# A helical minibinder against a DUF222 domain

The surface covered by this binder was largely helical, with aliphatic and aromatic side chains set among charged ones. It belonged to a DUF222 domain-containing protein from Actinomycetes, and the binder was a chain of 74 residues in three helices. Nothing was measured in a laboratory: all structures and outcomes were computed predictions.

Target sequence: MNDATQGVPASELSDEELESQGKRAHETRNWVFLHGSAEQFAHHTARMLELEREYVHRYPKRTWQGSGGAATDIAQTAASWRETVRAVIAQLEALVELPDPQTPSAAAAGDPVRAFLQRMADNGGRLNKLEAHQAAREVGLDPAVRADLYKSDPQLVATEGTDRVLTDAGRARLAGDQ

Starting binder: PSDRERFDAADALIDRLNRLIDDGKSVEPAIIDLISALEDIVDNVDDSPENVRRFQRIIDRSSTLIALLNAYLN

Each candidate was made from the working design, the best binder so far, and compared with it.

## Polar edges and helical flanks

The binder with p.Asn18Glu/p.Asp23Trp was predicted to match the working design. In helix 1, Asn18 had hydrogen-bonded to target Lys129 and Asp23 had formed a salt bridge with target Lys151, whereas neither replacement found a steady partner. These polar links seemed dispensable, perhaps because water competes well for such groups.

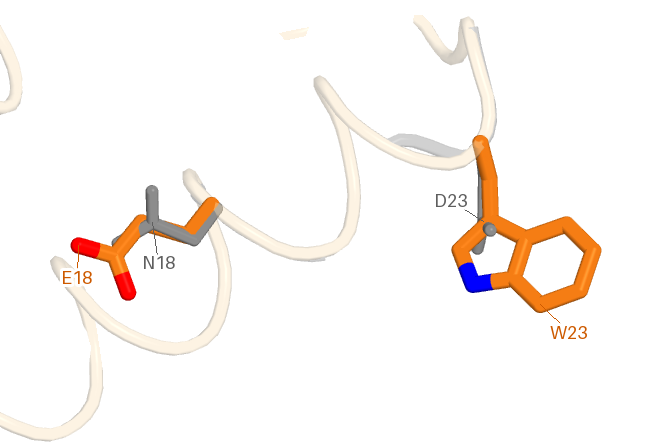
The p.Asn18Glu/p.Asp23Trp sites, with old side chains in gray overlaid on the new pose, new ones in orange, and no target residue (blue elsewhere) near enough to draw. Throughout, dashed lines are the polar contacts of just the one model drawn; the description keeps to bonds found in a majority of the models.

Swapped into the working design, p.Ile59Tyr/p.Ser63Met did not alter predicted binding. In helix 3, Tyr59 kept target Trp81 and Thr84 but exchanged Thr45, Leu49 and Val85 for Val88. Met63 gave up the serine's contact with target Ala42 and only grazed Val88 and Gln91, so the added bulk apparently found little to fill.

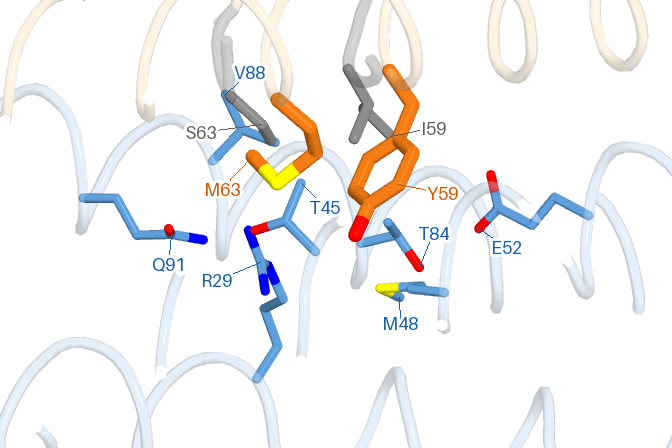
Mutations p.Ile59Tyr/p.Ser63Met among target Thr45, Thr84, Val88 and Gln91.

With p.Ile31Trp/p.Asn74Trp, the binder was expected to grip the target less well. Trp31, in helix 2, retained target Leu92 and Val96, adding Leu95 and a hydrogen bond to the Leu92 backbone. Terminal Trp74 lay against target Pro101 and Arg137 instead of bonding to Arg137 through its backbone. Losses elsewhere, including the bond from binder Ile21 to target Arg146, may have outweighed the new packing.

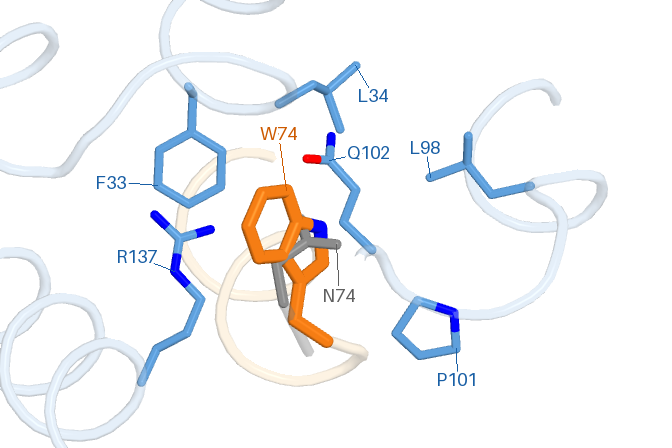
Mutation p.Asn74Trp beside target Leu98, Pro101 and Arg137.

In computed binding, p.Val42Asp/p.Gln56Trp was neither a gain nor a loss. Asp42, in helix 2, formed salt bridges with target Arg82 and Arg86 but lost the valine's contact with Val85. Trp56, in helix 3, kept target Trp81 and traded Leu49 for Arg29, Thr45 and Met48. Binder Leu38 also left target Val85, so poorer packing there possibly offset the gains.

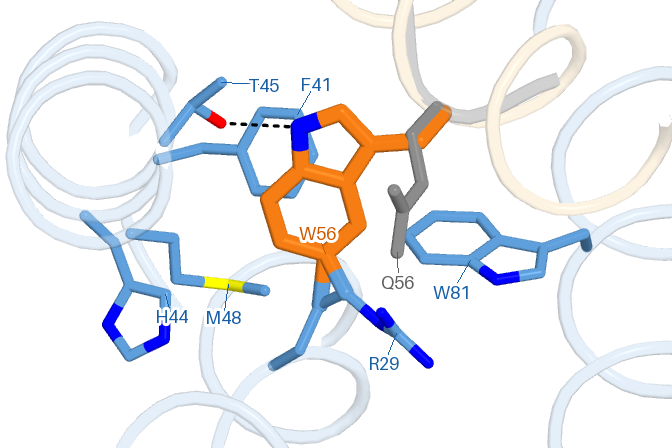
An overlay of p.Gln56Trp near target Arg29, Thr45, Met48 and Trp81.

Carrying p.Asn18Trp, the binder formed a modelled interaction about as strong as before. The hydrogen bond to target Lys129 vanished, the indole found no lasting contact, and the pose shifted, separating binder Ile21 from target His133 and Arg146. The starting sequence remained the working design.

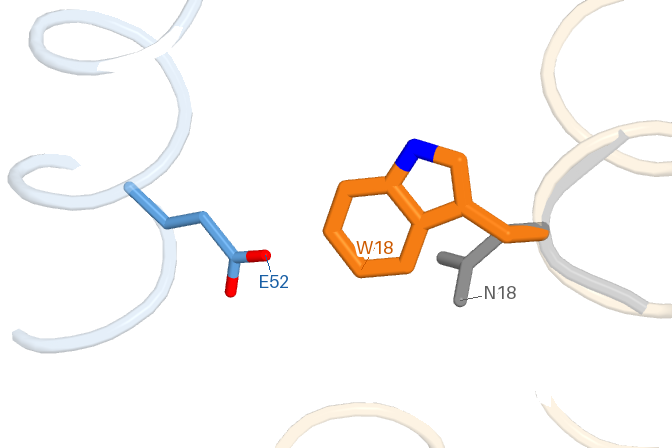
An overlay of p.Asn18Trp with target Glu52.

## Along the target helix from Trp81 to Val96

The binder with p.Phe55Ile was predicted to outbind the working design, and replaced it. Phe55, in helix 3, had touched target Trp81, Arg82 and Val85, while isoleucine touched only Trp81. However, binder Ile41 now packed against that tryptophan, binder Asp47 hydrogen-bonded to it, and binder Gln56 bonded to target Asn30. The smaller side chain probably let its neighbours settle, although binder Asn18 and Asp22 both released target Lys129.

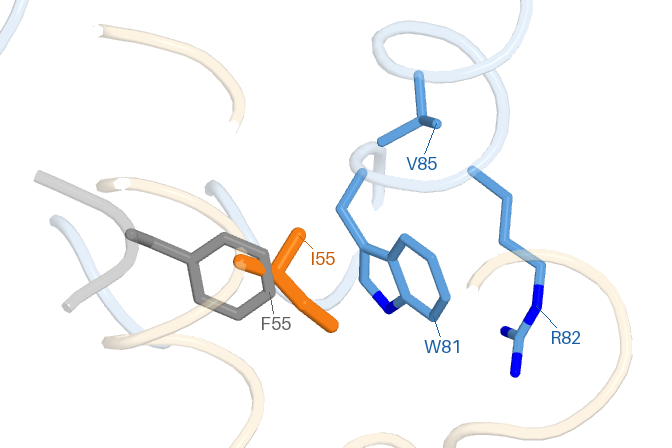
Mutation p.Phe55Ile facing target Trp81, Arg82 and Val85.

Introduced into this new working design, p.Glu28Arg left predicted binding essentially unchanged and was set aside. Both side chains rested on target Val96 from helix 2. Arginine added a hydrogen bond to that residue's backbone, but binder Leu73 lost target Pro101.

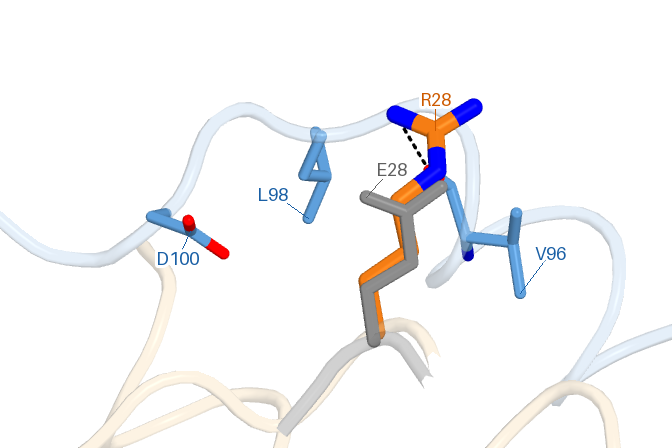
Mutation p.Glu28Arg near target Val96, Leu98 and Asp100.

With p.Leu38Ile/p.Glu39Asp, the binder's modelled grip was worse. In the middle of helix 2, Ile38 kept target Ile89 but lost Val85. Asp39 escaped the glutamate's closeness to the like charge of target Glu93 and merely brushed Ile89. Binder Ile41 also parted from target Trp81, suggesting that any electrostatic relief counted for less than the disturbed packing.

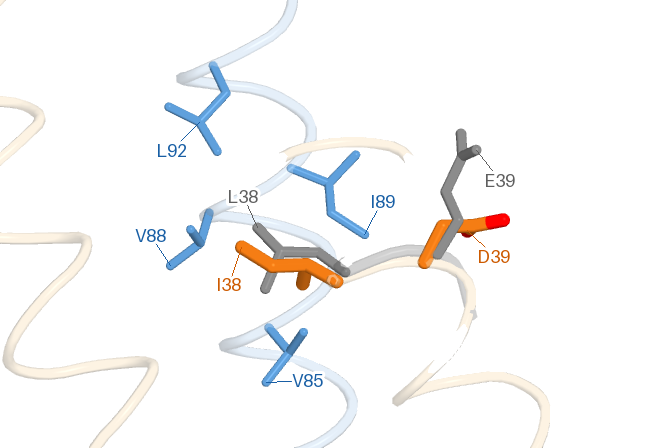
An overlay of p.Leu38Ile/p.Glu39Asp against target Val85, Val88, Ile89 and Leu92.

## The first loop and the face of helix 3

In predicted binding, p.Gly24Trp/p.Leu68Glu was a large step backward. Gly24, in the first loop, had skimmed target Pro143, Ala144, Arg146 and Ala147, while Leu68 of helix 3 had rested on target Lys129 and Leu130. The candidate could not be placed reliably, so its contacts were unknown. Crowding at the loop and a charge in a nonpolar contact were both plausible causes.

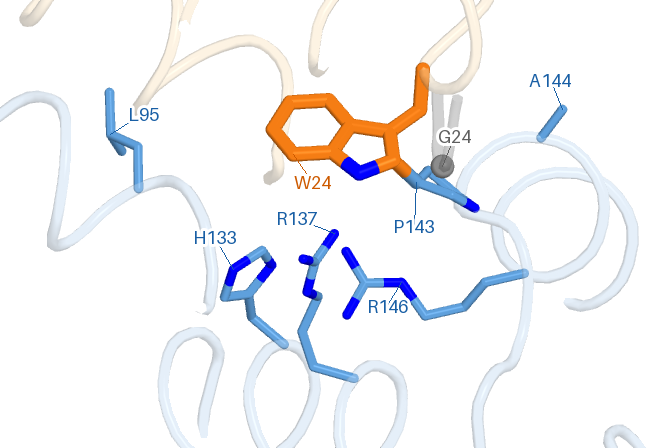
Mutation p.Gly24Trp with target Pro143, Ala144 and Arg146.

Carrying p.Ile59Leu/p.Ser63Phe, the binder formed a stronger computed interaction, and both mutations were kept. Leu59 held target Thr84 and Val85 while releasing Trp81. Ser63 had by then lain against target Phe33 and Phe41; phenylalanine reached these and also Arg29, Asn30, Thr84 and Val88. Its ring appeared to fill a hollow between target helices, though the paired change left each mutation's share uncertain.

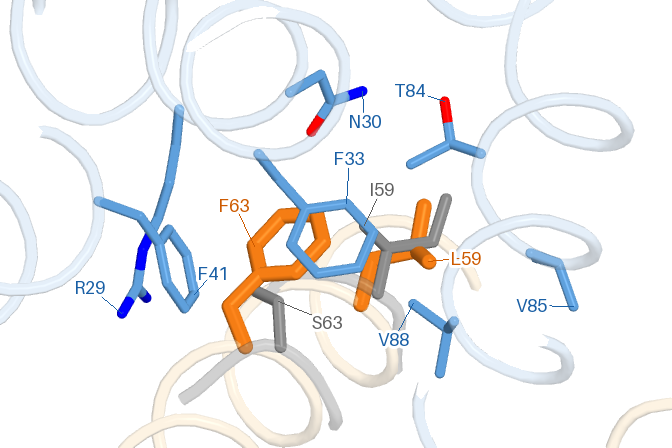
Mutations p.Ile59Leu/p.Ser63Phe among target Phe33, Phe41, Thr84, Val85 and Val88.

The binder with p.Ala67Ile was predicted to underperform the working design. One turn further along helix 3, isoleucine preserved the alanine's contacts with target Thr45 and Leu130 and added Phe41. The contacts did not explain the decline, although a branched side chain might have fitted awkwardly there.

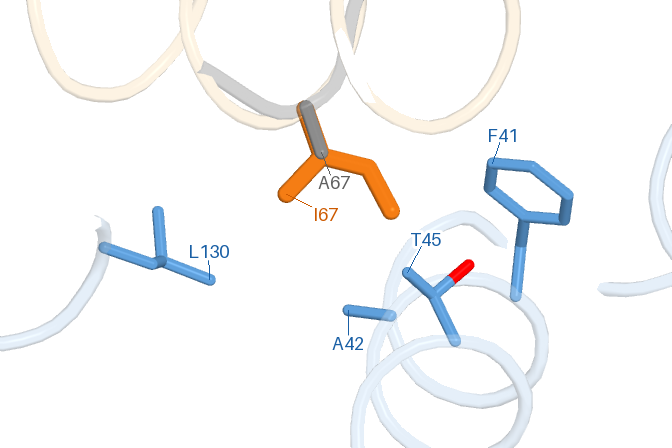
Mutation p.Ala67Ile beside target Phe41, Thr45 and Leu130.

Placed in the working design, p.Gly24Pro impaired modelled binding. The glycine's light contacts disappeared and the pose moved: binder Ile21 lost target His133 and Arg146, and binder Asp22 lost its salt bridge to target Arg164. Glycine permits backbone angles that other residues resist, and the loop may have needed that freedom.

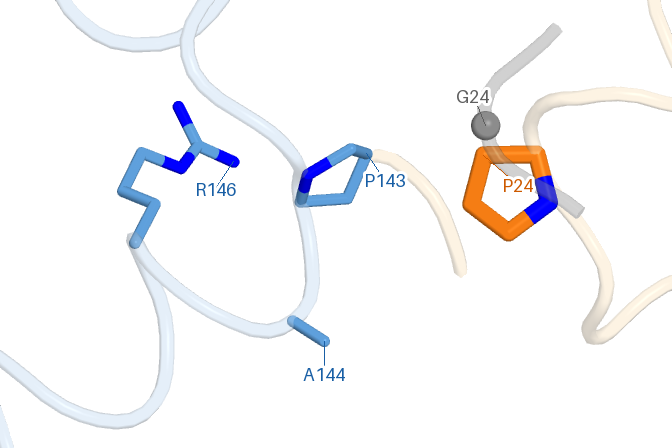
Mutation p.Gly24Pro near target Pro143, Ala144 and Arg146.

With p.Phe63Gln/p.Thr64Lys, the binder was expected to hold the target more weakly. Gln63 hydrogen-bonded to target Asn30 and still met Phe33 and Phe41, but no longer Arg29, Thr84 or Val88. Lys64 exchanged a hydrogen bond to target Arg29 for contact with Thr45 and a salt bridge with Glu52. The new polar links apparently could not replace the ring's broad packing.

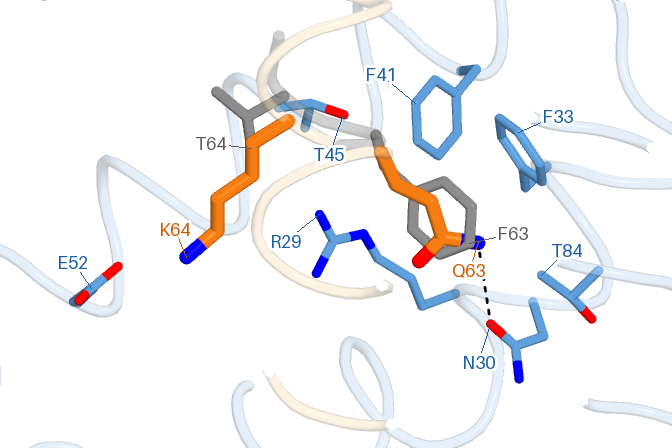
Mutations p.Phe63Gln/p.Thr64Lys among target Asn30, Phe33, Phe41, Thr45 and Glu52.

In computed binding, p.Arg57Tyr/p.Phe63His was a step backward. Position 57, in helix 3, switched from target Gln65 to Phe33, and His63 retained only a glancing contact with target Val88. Hydrogen bonds to target Arg29 and Asn30 disappeared as well. A smaller, more polar ring seemed a poor substitute for phenylalanine, though Tyr57 may have contributed.

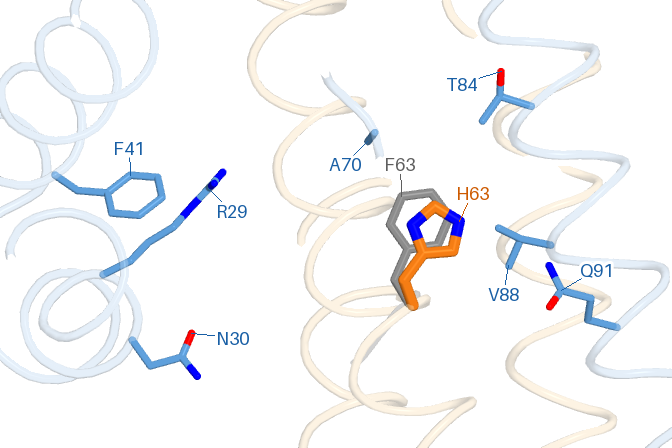
Mutation p.Phe63His with target Arg29, Asn30, Phe41 and Val88.

Carrying p.Ile55Trp/p.Leu59Arg, the binder formed an interaction predicted to match that of the working design, which stayed as it was. Trp55 extended from target Trp81 to Thr84, Val85 and Val88, whereas Arg59 kept target Thr84 but lost Val85. One side chain may have covered ground vacated by the other, so bulk at position 55 was not always a penalty.

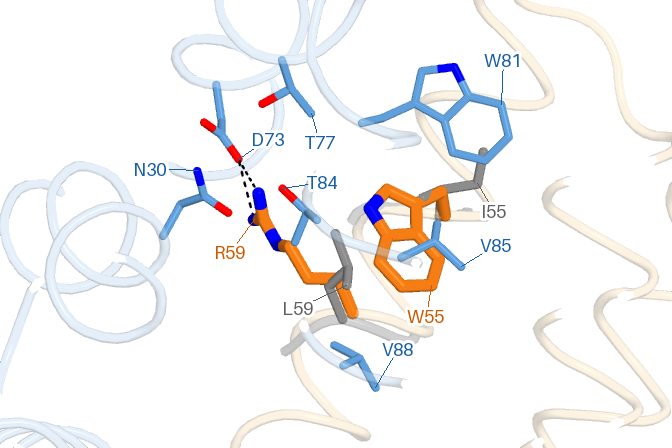
Mutations p.Ile55Trp/p.Leu59Arg against target Trp81, Thr84, Val85 and Val88.

## Helix 2 and the neighbouring hollow

The binder with p.Glu28Arg/p.Val42Ile was predicted to outbind the working design, and both mutations were carried forward. Arg28 kept the packing against target Val96 and added hydrogen bonds to the backbones of Val96 and Leu98. Ile42 stayed on target Val85 and Arg86 but lost the valine's contacts with Arg82. Arg28 alone had been neutral in an earlier background, so the gain could have reflected Ile42, the pairing or the changed surroundings.

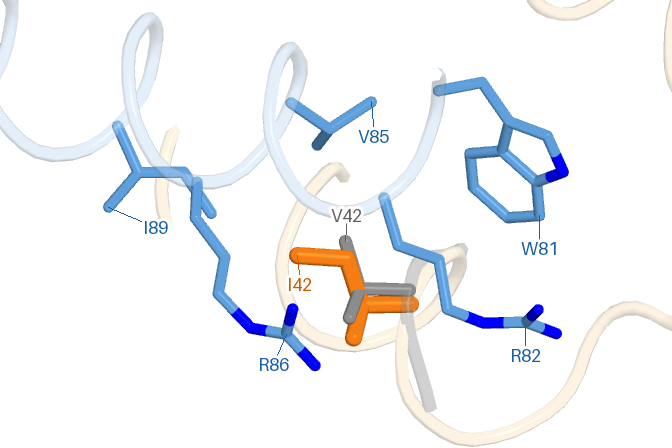
Mutation p.Val42Ile beside target Arg82, Val85 and Arg86.

Swapped into that design, p.Leu59Ile/p.Phe63Trp severely impaired predicted binding. Position 59 still touched target Thr84 and Val85. Trp63 kept target Phe33, Phe41 and Val88 but left Arg29, Asn30 and Thr84 for Ala87 and Gln91, and binder Gln56, Arg57 and Asp60 lost contacts too. The indole was perhaps too large to sit as phenylalanine had, although its effect was not isolated.

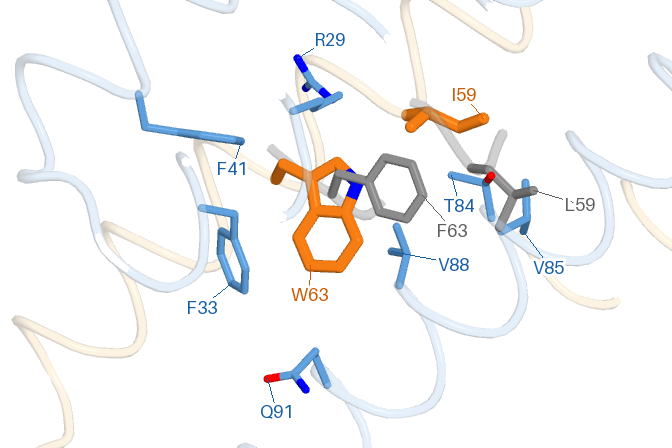
Mutations p.Leu59Ile/p.Phe63Trp among target Phe33, Phe41, Thr84, Val88 and Gln91.

With p.Ser26His/p.Glu39Phe, the binder's modelled grip was about the same, and neither mutation was kept. In the first loop, His26 preserved the serine's hydrogen bond to target Asp100 and also leaned against it. Phe39 removed the like charge near target Glu93 and met Ile89. The contacts did not reveal why these changes brought no benefit.

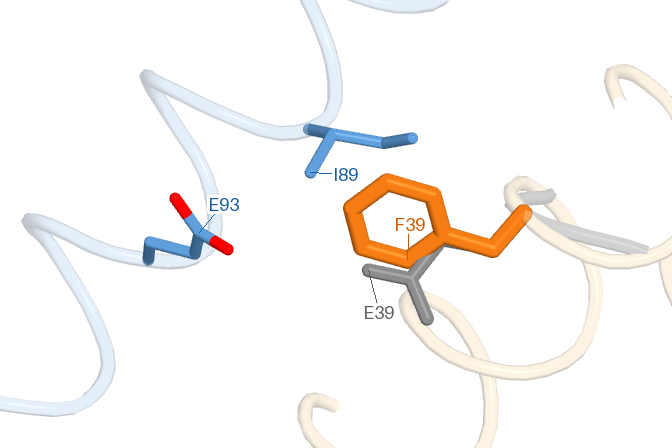
Mutation p.Glu39Phe facing target Ile89 and Glu93.

## The interface as a whole

The best design overall carried p.Glu28Arg/p.Val42Ile/p.Phe55Ile/p.Ile59Leu/p.Ser63Phe. It was predicted to bind far better than the start, with a confidently modelled interface.

Final binder: PSDRERFDAADALIDRLNRLIDDGKSVRPAIIDLISALEDIIDNVDDSPENVRRIQRILDRSFTLIALLNAYLN

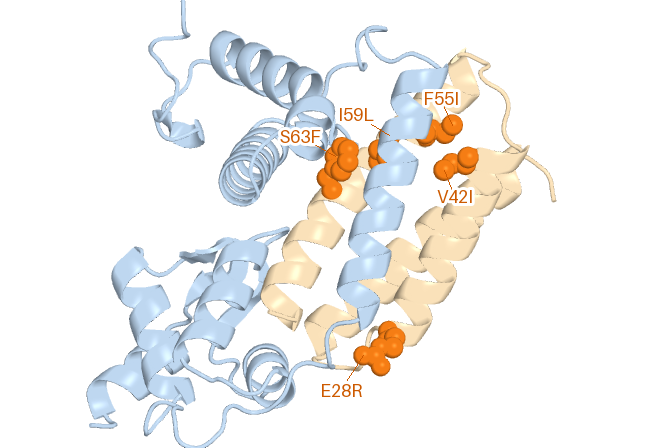
The final complex, with the target in pale blue, the binder in pale orange and the side chains that differ from the start as orange spheres.

The predictions favored a continuous nonpolar face along the target helix from Trp81 to Val96. On the binder, Ile31, Ile32, Leu34, Ile35, Leu38, Ile41 and Ile42 supplied it from helix 2, and Ile55, Leu59, Ile66, Leu69 and Leu73 from helix 3. Fit seemed to matter more than size, since isoleucine surpassed phenylalanine at position 55. At binder position 63 the preference was for phenylalanine, spanning from target Phe33 and Phe41 to Thr84 and Val88.

Around this core, the favored design placed binder Arg28 against the target backbone, and binder Gln56, Asp60 and Thr64 in hydrogen bonds with target Asn30 or Arg29. Extra salt bridges were a poor guide: the one between binder Asp22 and target Lys129 returned in several candidates predicted to bind worse.

The predictions also favored keeping binder Gly24 flexible and Ala67 small, avoiding proline at the first and isoleucine at the second. Less certainly, because the mutations came in pairs, they argued against glutamine, histidine or tryptophan at binder position 63, tryptophan at 24 with glutamate at 68, tryptophans at 31 and 74, and isoleucine at 38 with aspartate at 39.